Mutating a minibinder against an aldehyde-activating protein

A tryptophan sits in a loop of the aldehyde-activating protein from Alphaproteobacteria, offering a broad aromatic ring and a nitrogen that can donate a hydrogen bond. It belongs to the site targeted here by a 63-residue minibinder. All the structures and outcomes below are computed predictions, with nothing measured at the bench.

Target: MTRKAHCCCGACSIEVEGDPVLNAVCHCGNCKRRTGSAFGWSAYFADERVTARAGDFGLYEITGANPQQRWFCAACGTTLLWKADAWPARTGVAGGCFTEIPLPEPTATVSNNGRCAWLGLPGDWRTAL

Starting binder: QFNIDNFESKEELVEYLEEFKKNIKKFKDKKEAEESFAIYLMFAIAVIEKEDEEELERLLKLQ

A model of the two together, with the target as the first chain:
Amino acid sequence: MTRKAHCCCGACSIEVEGDPVLNAVCHCGNCKRRTGSAFGWSAYFADERVTARAGDFGLYEITGANPQQRWFCAACGTTLLWKADAWPARTGVAGGCFTEIPLPEPTATVSNNGRCAWLGLPGDWRTAL
Amino acid sequence: QFNIDNFESKEELVEYLEEFKKNIKKFKDKKEAEESFAIYLMFAIAVIEKEDEEELERLLKLQ
């Protein structure tokens, strides 16, 4: 199954084949700031499953112990995809940007010390910290 | 430099994370070490298959 994620304005997109190898909701402060929301939806795909990229991206580099490169739409600012040095053969994609053919439900919730107290999540998701 | 694909076995990866968790309090930047551990654990859980049940159980106990 081919899916396309788009930025807010539609100028940037990424196309993937199949399901993510990790489909998680992350509550860390960095993900909340990235999205301006209660959490980030982080879907990781094997790099060989990334079948297309289009548009003009800007780059934001996270440095330090966990380097990451974040690609955002140069026109509208939507962060659409990222690479993490800790898992270099995978590409992270903003799960909420798959609006035409949505991803499956997440299977994991991570960095739960940062979870907003008002947020309830399905009990059968795997909890990592 | 942590790279999850550089471990020779799932057991080696789990042993690394057990030791990392044990030593978090010794890091100069403890908050950064905790954030690193959360990321590494998330990726490790994603790569360990159900058939590696013993190693998966060891990882889940780190939470």
């Amino acid at each position: 199954m081919t899916r396309k994620a788009h930025c807010c304005c539609g100028a940037c997109s990424i196309e993937v084949e199949g399901d993510p190898v990790l489909n998680a909701v992350c509550h860390c402060g960095n993900c909340k700031r990235r999205t301006g929301s209660a959490f980030g939806w982080s879907a990781y795909f094997a790099d060989e499953r990334v079948t297309a990229r289009a548009g003009d991206f800007g780059l934001y580099e996270i440095t330090g112990a966990n380097p990451q490169q974040r690609w955002f739409c140069a026109a509208c600012g939507t962060t659409l995809l990222w690479k993490a040095d800790a898992w270099p053969a995978r590409t992270g994609v903003a799960g909420g940007c798959f609006t035409e053919i949505p991803l499956p439900e997440p299977t994991a919730t991570v960095s739960n010390n940062g979870r907003c107290a008002w947020l309830g999540l399905p009990g059968d998701w795997r909890t990592a910290l | 430099q942590f790279n999850i694909d550089n471990f020779e076995s799932k057991e080696e990866l789990v042993e690394y994370l057990e030791e990392f968790k044990k030593n978090i309090k010794k890091f100069k930047d403890k908050k950064e070490a905790e954030e690193s551990f959360a990321i590494y654990l998330m990726f490790a859980i994603a790569v360990i298959e159900k058939e590696d049940e013993e190693e998966l159980e060891r990882l889940l106990k780190l939470q």

At the start, the binder's second helix lays Met42, Phe43 and Ala46 against target Leu22, with the latter two also meeting target Trp87. The binder's opening loop runs along target Ala86 to Pro88, and its tail meets the target's own. Each candidate adds binder mutations to the running best.

Q: What comes of changing glutamate 32 to valine, isoleucine 39 to tyrosine and valine 47 to methionine?

A: Predicted binding is about the same, so the starting design stays. The original helix residues rest on target Ala65, Asn66 and Trp87, respectively. Their replacements only graze the target, suggesting that the extra bulk at 39 and 47 finds no snug fit.

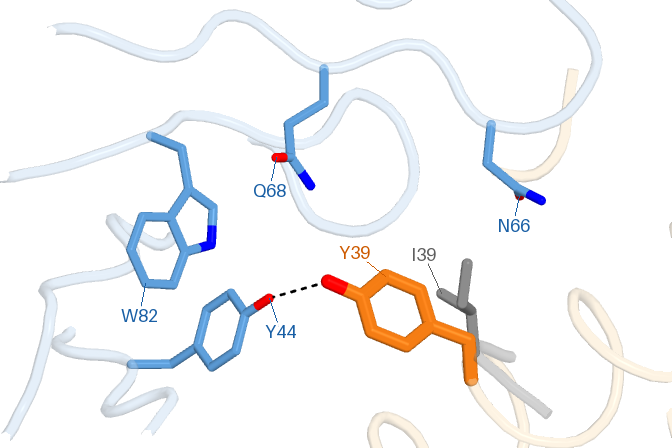
Isoleucine 39 (gray) to tyrosine (orange), with target Tyr44, Asn66 and Gln68 in blue. Each close-up shows one of several predicted models, with close polar atoms joined by dashes; the discussion ignores those that don't recur across predictions.

Q: How about glutamate 32 to leucine with leucine 60 to glutamine?

A: The prediction hardly moves, and neither is kept. Binder Leu32 leans on target Ala65 as the glutamate does. In the binder's third helix, Gln60 largely gives up the leucine's contact with target Arg126, at no evident net cost.

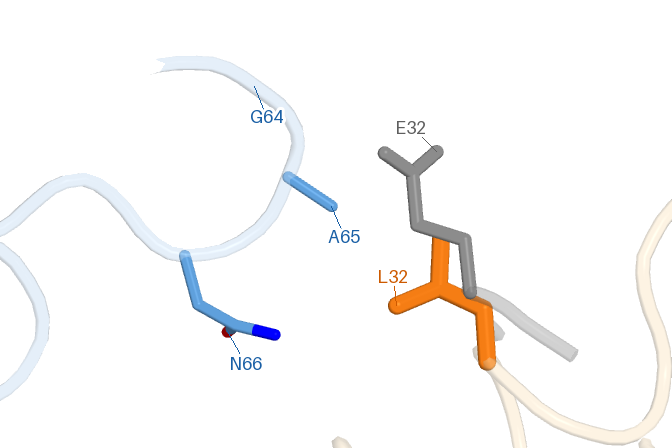
Glutamate 32 to leucine, beside target Gly64, Ala65 and Asn66.

Q: What happens with glutamate 35 to aspartate, alanine 38 to serine and tyrosine 40 to tryptophan?

A: This candidate is predicted to bind more tightly and becomes the running best. Binder Glu35 has no stable partner, whereas the shorter Asp35 touches target Cys28 and hydrogen-bonds to target Ser111. Binder Ser38 trades the alanine's contact with target Leu129 for a hydrogen bond to that same Ser111, through its backbone. Binder Trp40 keeps a hydrogen bond to target Asn66 and lies against it, leaving target Ala86. The new polar contacts may anchor the helix, though no mutation can be credited alone.

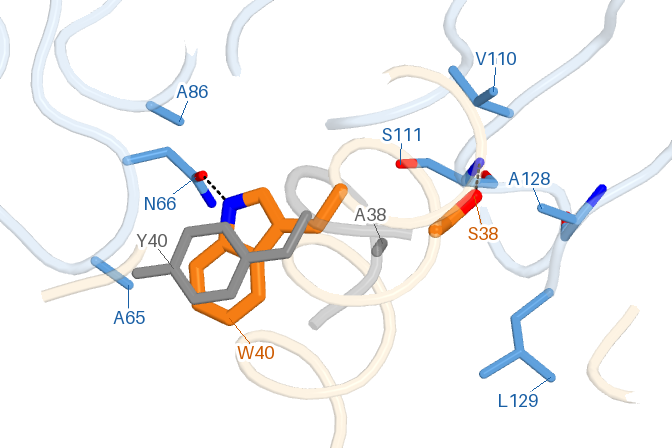
Tyrosine 40 to tryptophan and alanine 38 to serine, with target Asn66, Ala86, Ser111 and Leu129.

Q: And valine 47 to glutamate with glutamine 63 to leucine?

A: Tighter binding is predicted, and both carry forward. Where binder Val47 simply touches target Trp87, Glu47 hydrogen-bonds to it and forms a salt bridge with target Arg90. A carboxylate suits this pairing of a donor and a positive charge. At the binder's tip, Leu63 shifts the contact from target Thr127 to target Arg126 and Ala128. Either change could supply the gain.

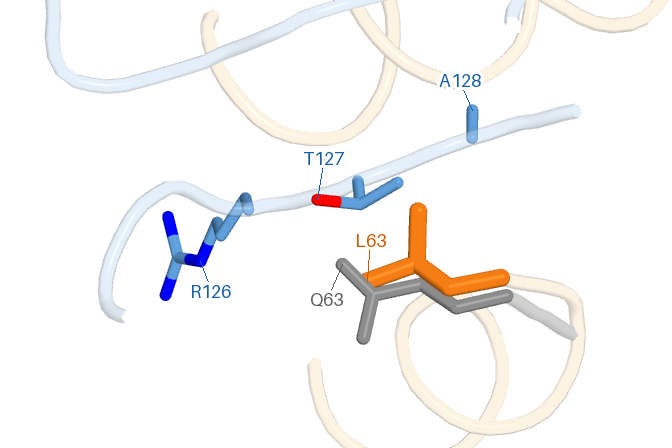
Glutamine 63 to leucine, near target Arg126, Thr127 and Ala128.

Q: What does aspartate 5 to asparagine do?

A: It leaves expected binding roughly level and is dropped. The binder's opening loop loosens its touch on target Pro88 here, but the negative charge appears dispensable.

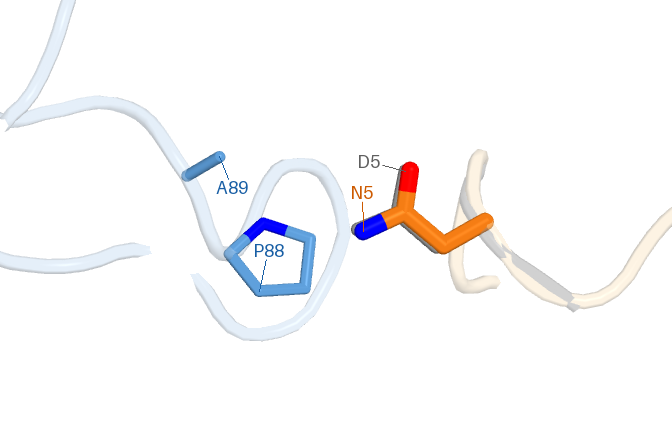
Aspartate 5 to asparagine, beside target Pro88 and Ala89.

Q: How does glutamate 32 to alanine fare?

A: The model sees little difference, so the running best stands. Alanine no longer reaches target Ala65. Together with the valine and leucine candidates, this suggests that binder position 32 contributes little.

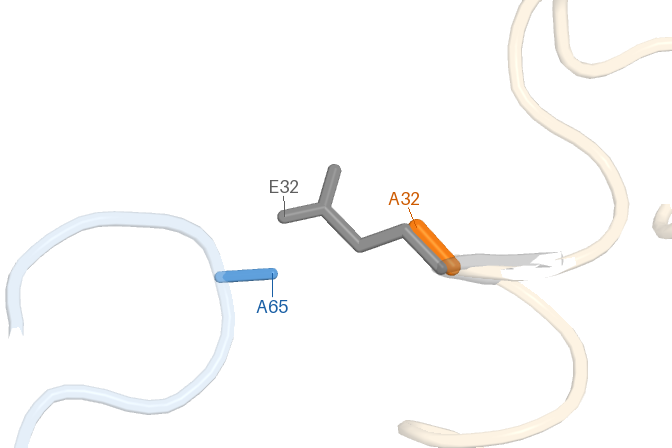
Glutamate 32 to alanine, with target Ala65.

Q: What about serine 36 to aspartate?

A: Predicted binding is essentially unchanged, and serine stays. Its hydrogen bond to target Asn66 gives way to glancing contact with target Ala65 and Asn66, so that bond seems optional.

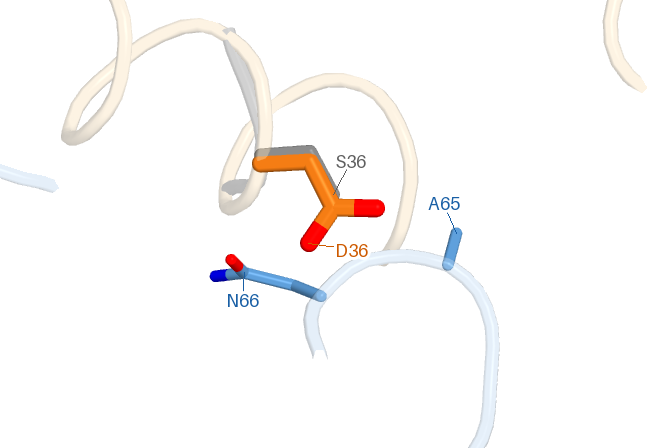
Serine 36 to aspartate, near target Ala65 and Asn66.

Q: What if serine 36 to aspartate comes with tryptophan 40 to asparagine and leucine 60 to glutamate?

A: The combination is predicted to bind more weakly and is set aside. Binder Asp36 now hydrogen-bonds to target Asn66, and binder Glu60 replaces leucine's packing on target Arg126 with a salt bridge. However, the binder's small Asn40 scarcely reaches target Asn66. Since the aspartate alone is neutral, the lost ring or lost leucine is the likelier cause.

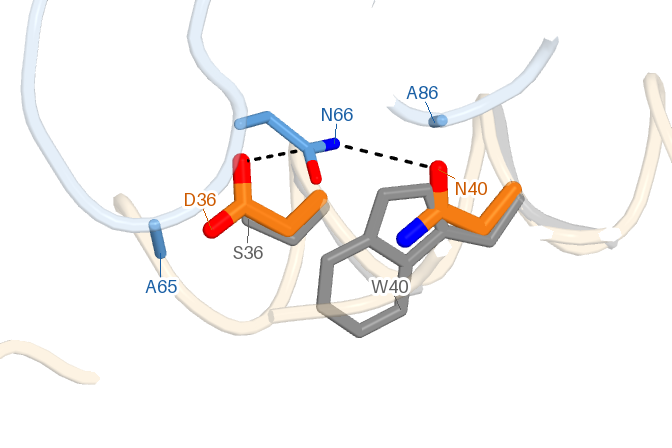
Tryptophan 40 to asparagine and serine 36 to aspartate, with target Ala65, Asn66 and Ala86.

Q: What follows from methionine 42 to lysine?

A: Far weaker binding is predicted, so methionine remains. Binder Met42 nestles among target Leu22, Ala108, Val110 and Arg126. Lysine retains only the valine contact and adds a hydrogen bond to the backbone of target Thr109. That probably cannot repay putting a positive charge in a greasy pocket beside an arginine.

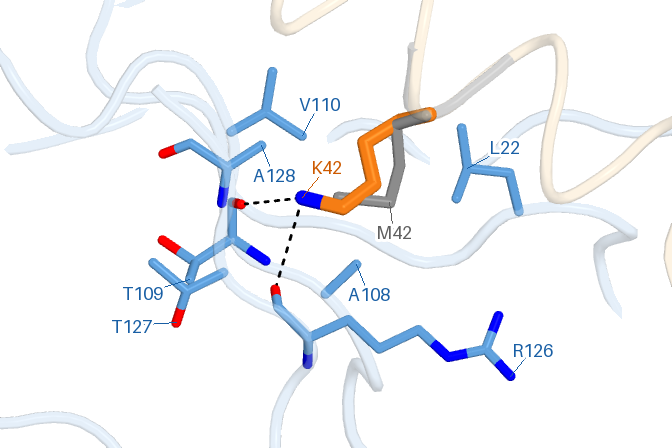
Methionine 42 to lysine, among target Leu22, Ala108, Thr109, Val110 and Arg126.

Q: How does phenylalanine 2 to tyrosine turn out?

A: It is predicted to bind much more weakly and is not kept. Binder Phe2 rests on target Ala86, while tyrosine finds no lasting contact, and binder Trp40 also lets go of target Asn66. The added hydroxyl may fit poorly and unsettle this part of the interface.

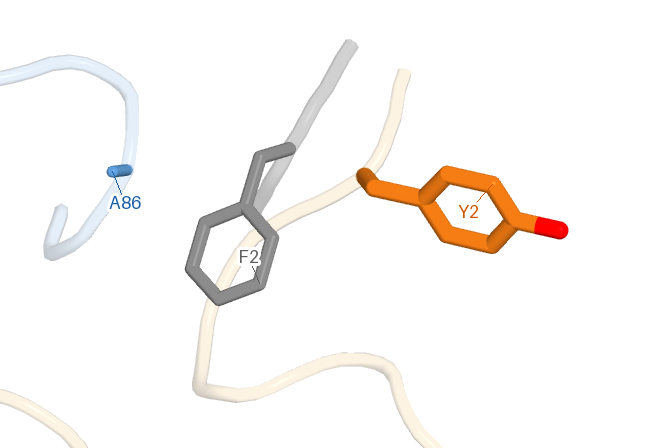
Phenylalanine 2 to tyrosine, with target Ala86.

Q: What is the effect of alanine 46 to valine?

A: The binder is predicted to bind more tightly, making this the running best. Valine preserves the alanine's contacts with target Leu22 and Trp87 and extends to target Val21, while binder Glu47 now also presses against the tryptophan. The larger side chain plausibly fills spare hydrophobic space.

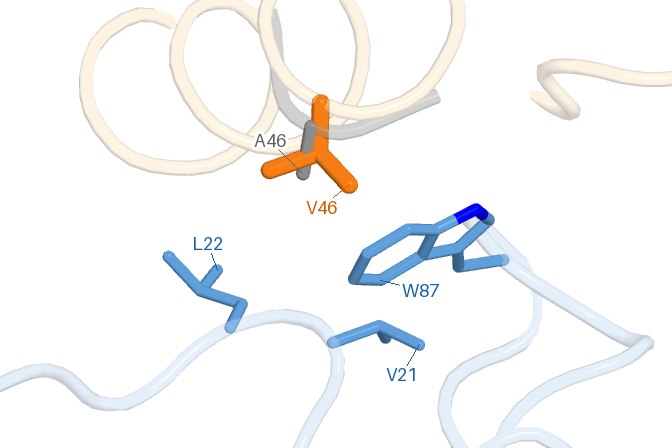
Alanine 46 to valine, among target Val21, Leu22 and Trp87.

Q: What about aspartate 5 to glutamate with glutamate 34 to lysine?

A: Predicted binding is far weaker, and both are discarded. Beforehand, binder Asp5 touches target Pro88 and binder Glu34 brushes target Asn113. Afterward, the binder cannot be placed reliably, so contacts cannot explain the drop.

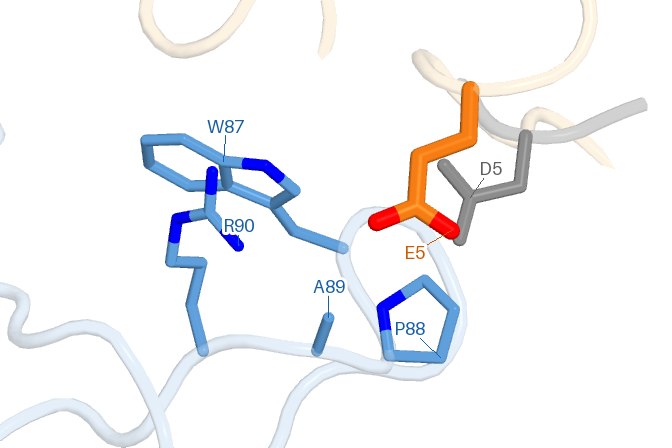
Aspartate 5 to glutamate, with target Trp87, Pro88 and Arg90.

Q: How does phenylalanine 2 to tyrosine behave with binder Val46 in place?

A: Again it is predicted to bind far more weakly, and phenylalanine stays. Binder position 2 loses target Ala86, and binder Trp40 leaves target Asn66, this time settling on the vacated alanine. The repeat suggests a real intolerance of the hydroxyl in the model.

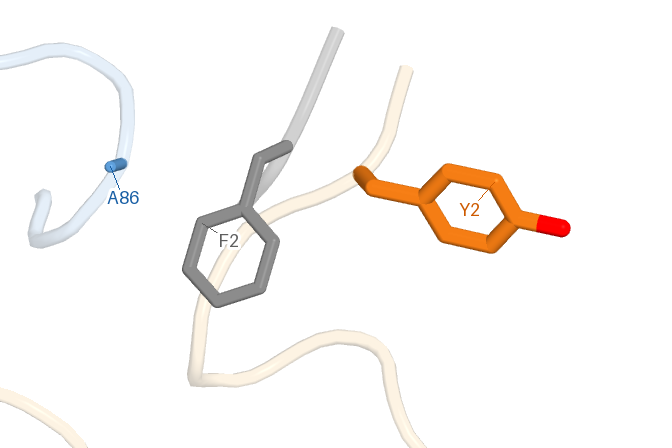
Phenylalanine 2 to tyrosine, shown with target Ala86.

Q: What happens with aspartate 5 to glutamate, phenylalanine 20 to methionine and leucine 60 to glutamate?

A: Weaker binding is predicted, and the running best holds. Binder Glu5 still touches target Pro88, and binder Glu60 again forms a salt bridge with target Arg126. Position 20, in the binder's first helix, has no stable target contact either way. The contacts leave the decline unexplained, though removing large hydrophobic residues might loosen the binder's fold. Because this candidate still docks with Glu5, binder Lys34 becomes the likelier culprit in the earlier pair.

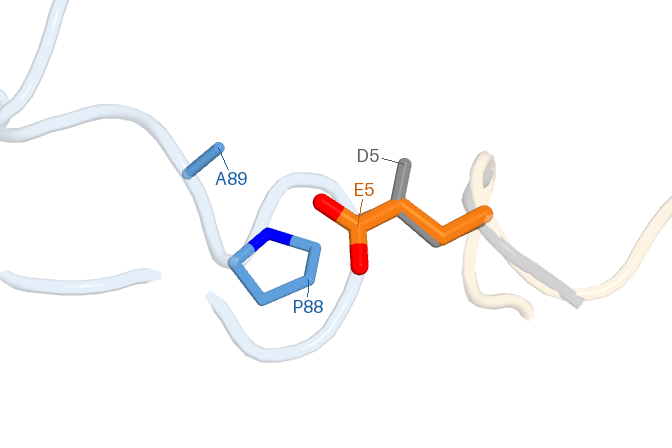
Aspartate 5 to glutamate, beside target Pro88 and Ala89.

Q: And phenylalanine 2 to glutamate, phenylalanine 43 to isoleucine and glutamate 47 to aspartate?

A: This candidate is predicted to bind far more weakly and is dropped. No trustworthy complex emerges. In the running best, binder Phe2 meets target Ala86, binder Phe43 spans target Leu22, Tyr44, Ala86 and Trp87, and binder Glu47 reaches target Trp87 and Arg90. Removing both rings and shortening the acid probably strips away too much, but the effects cannot be separated.

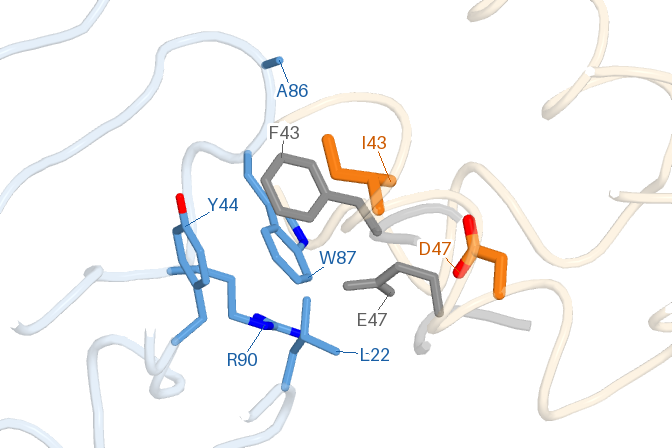
Phenylalanine 43 to isoleucine and glutamate 47 to aspartate, with target Leu22, Tyr44, Trp87 and Arg90.

Q: What comes of phenylalanine 2 to methionine with isoleucine 4 to glutamate?

A: Much weaker binding is predicted, and neither is adopted. The binder's placement becomes uncertain. Originally, binder Phe2 touches target Ala86, while binder Ile4 bonds to that alanine backbone to backbone and rests on target Trp87. A charge in place of the isoleucine may dislodge the loop, as may losing the ring.

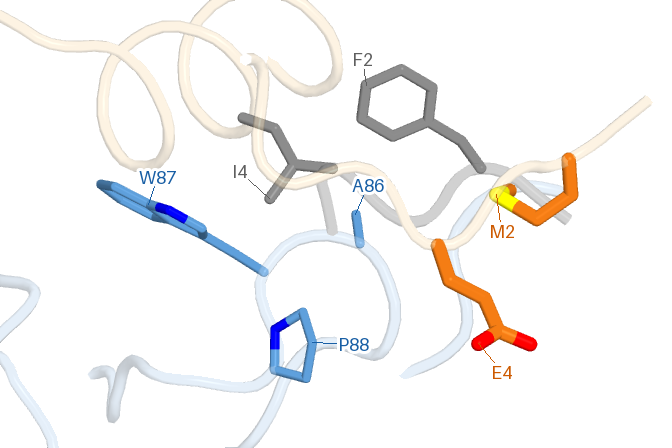
Isoleucine 4 to glutamate and phenylalanine 2 to methionine, overlaid on the earlier design's pose, with target Ala86, Trp87 and Pro88.

The best design overall is the candidate that introduces alanine 46 to valine. It also carries binder Asp35, Ser38, Trp40, Glu47 and Leu63, and is predicted to bind far more tightly than the start.

Final binder: QFNIDNFESKEELVEYLEEFKKNIKKFKDKKEAEDSFSIWLMFAIVEIEKEDEEELERLLKLL

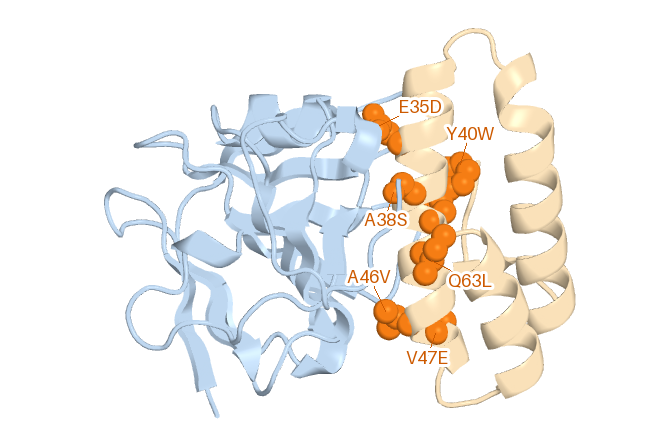
The final complex, with the target pale blue, the binder pale orange and the changed side chains as orange spheres.

For this target, the predictions favor a hydrophobic center, with binder Met42, Phe43 and Val46 covering the patch around target Leu22 and Trp87. They also favor nonpolar Phe2 and Ile4 in the binder's opening loop, against target Ala86 and Trp87.

Around that center, the preferred residues arrive in groups, so their individual worth is less certain. They are binder Asp35 and Ser38 as short hydrogen-bonding partners for target Ser111, a large ring at binder position 40 for target Asn66, binder Glu47 for target Trp87 and Arg90, and binder Leu63 against target Arg126. Binder positions 32 and 36 look tolerant.

The predictions argue against lysine at binder position 42 and tyrosine at 2, and more tentatively against glutamate at 4 or 60, lysine at 34 and smaller side chains at 40 or 43. Polar contacts seem most useful at the edges of the site, where they leave the hydrophobic packing intact.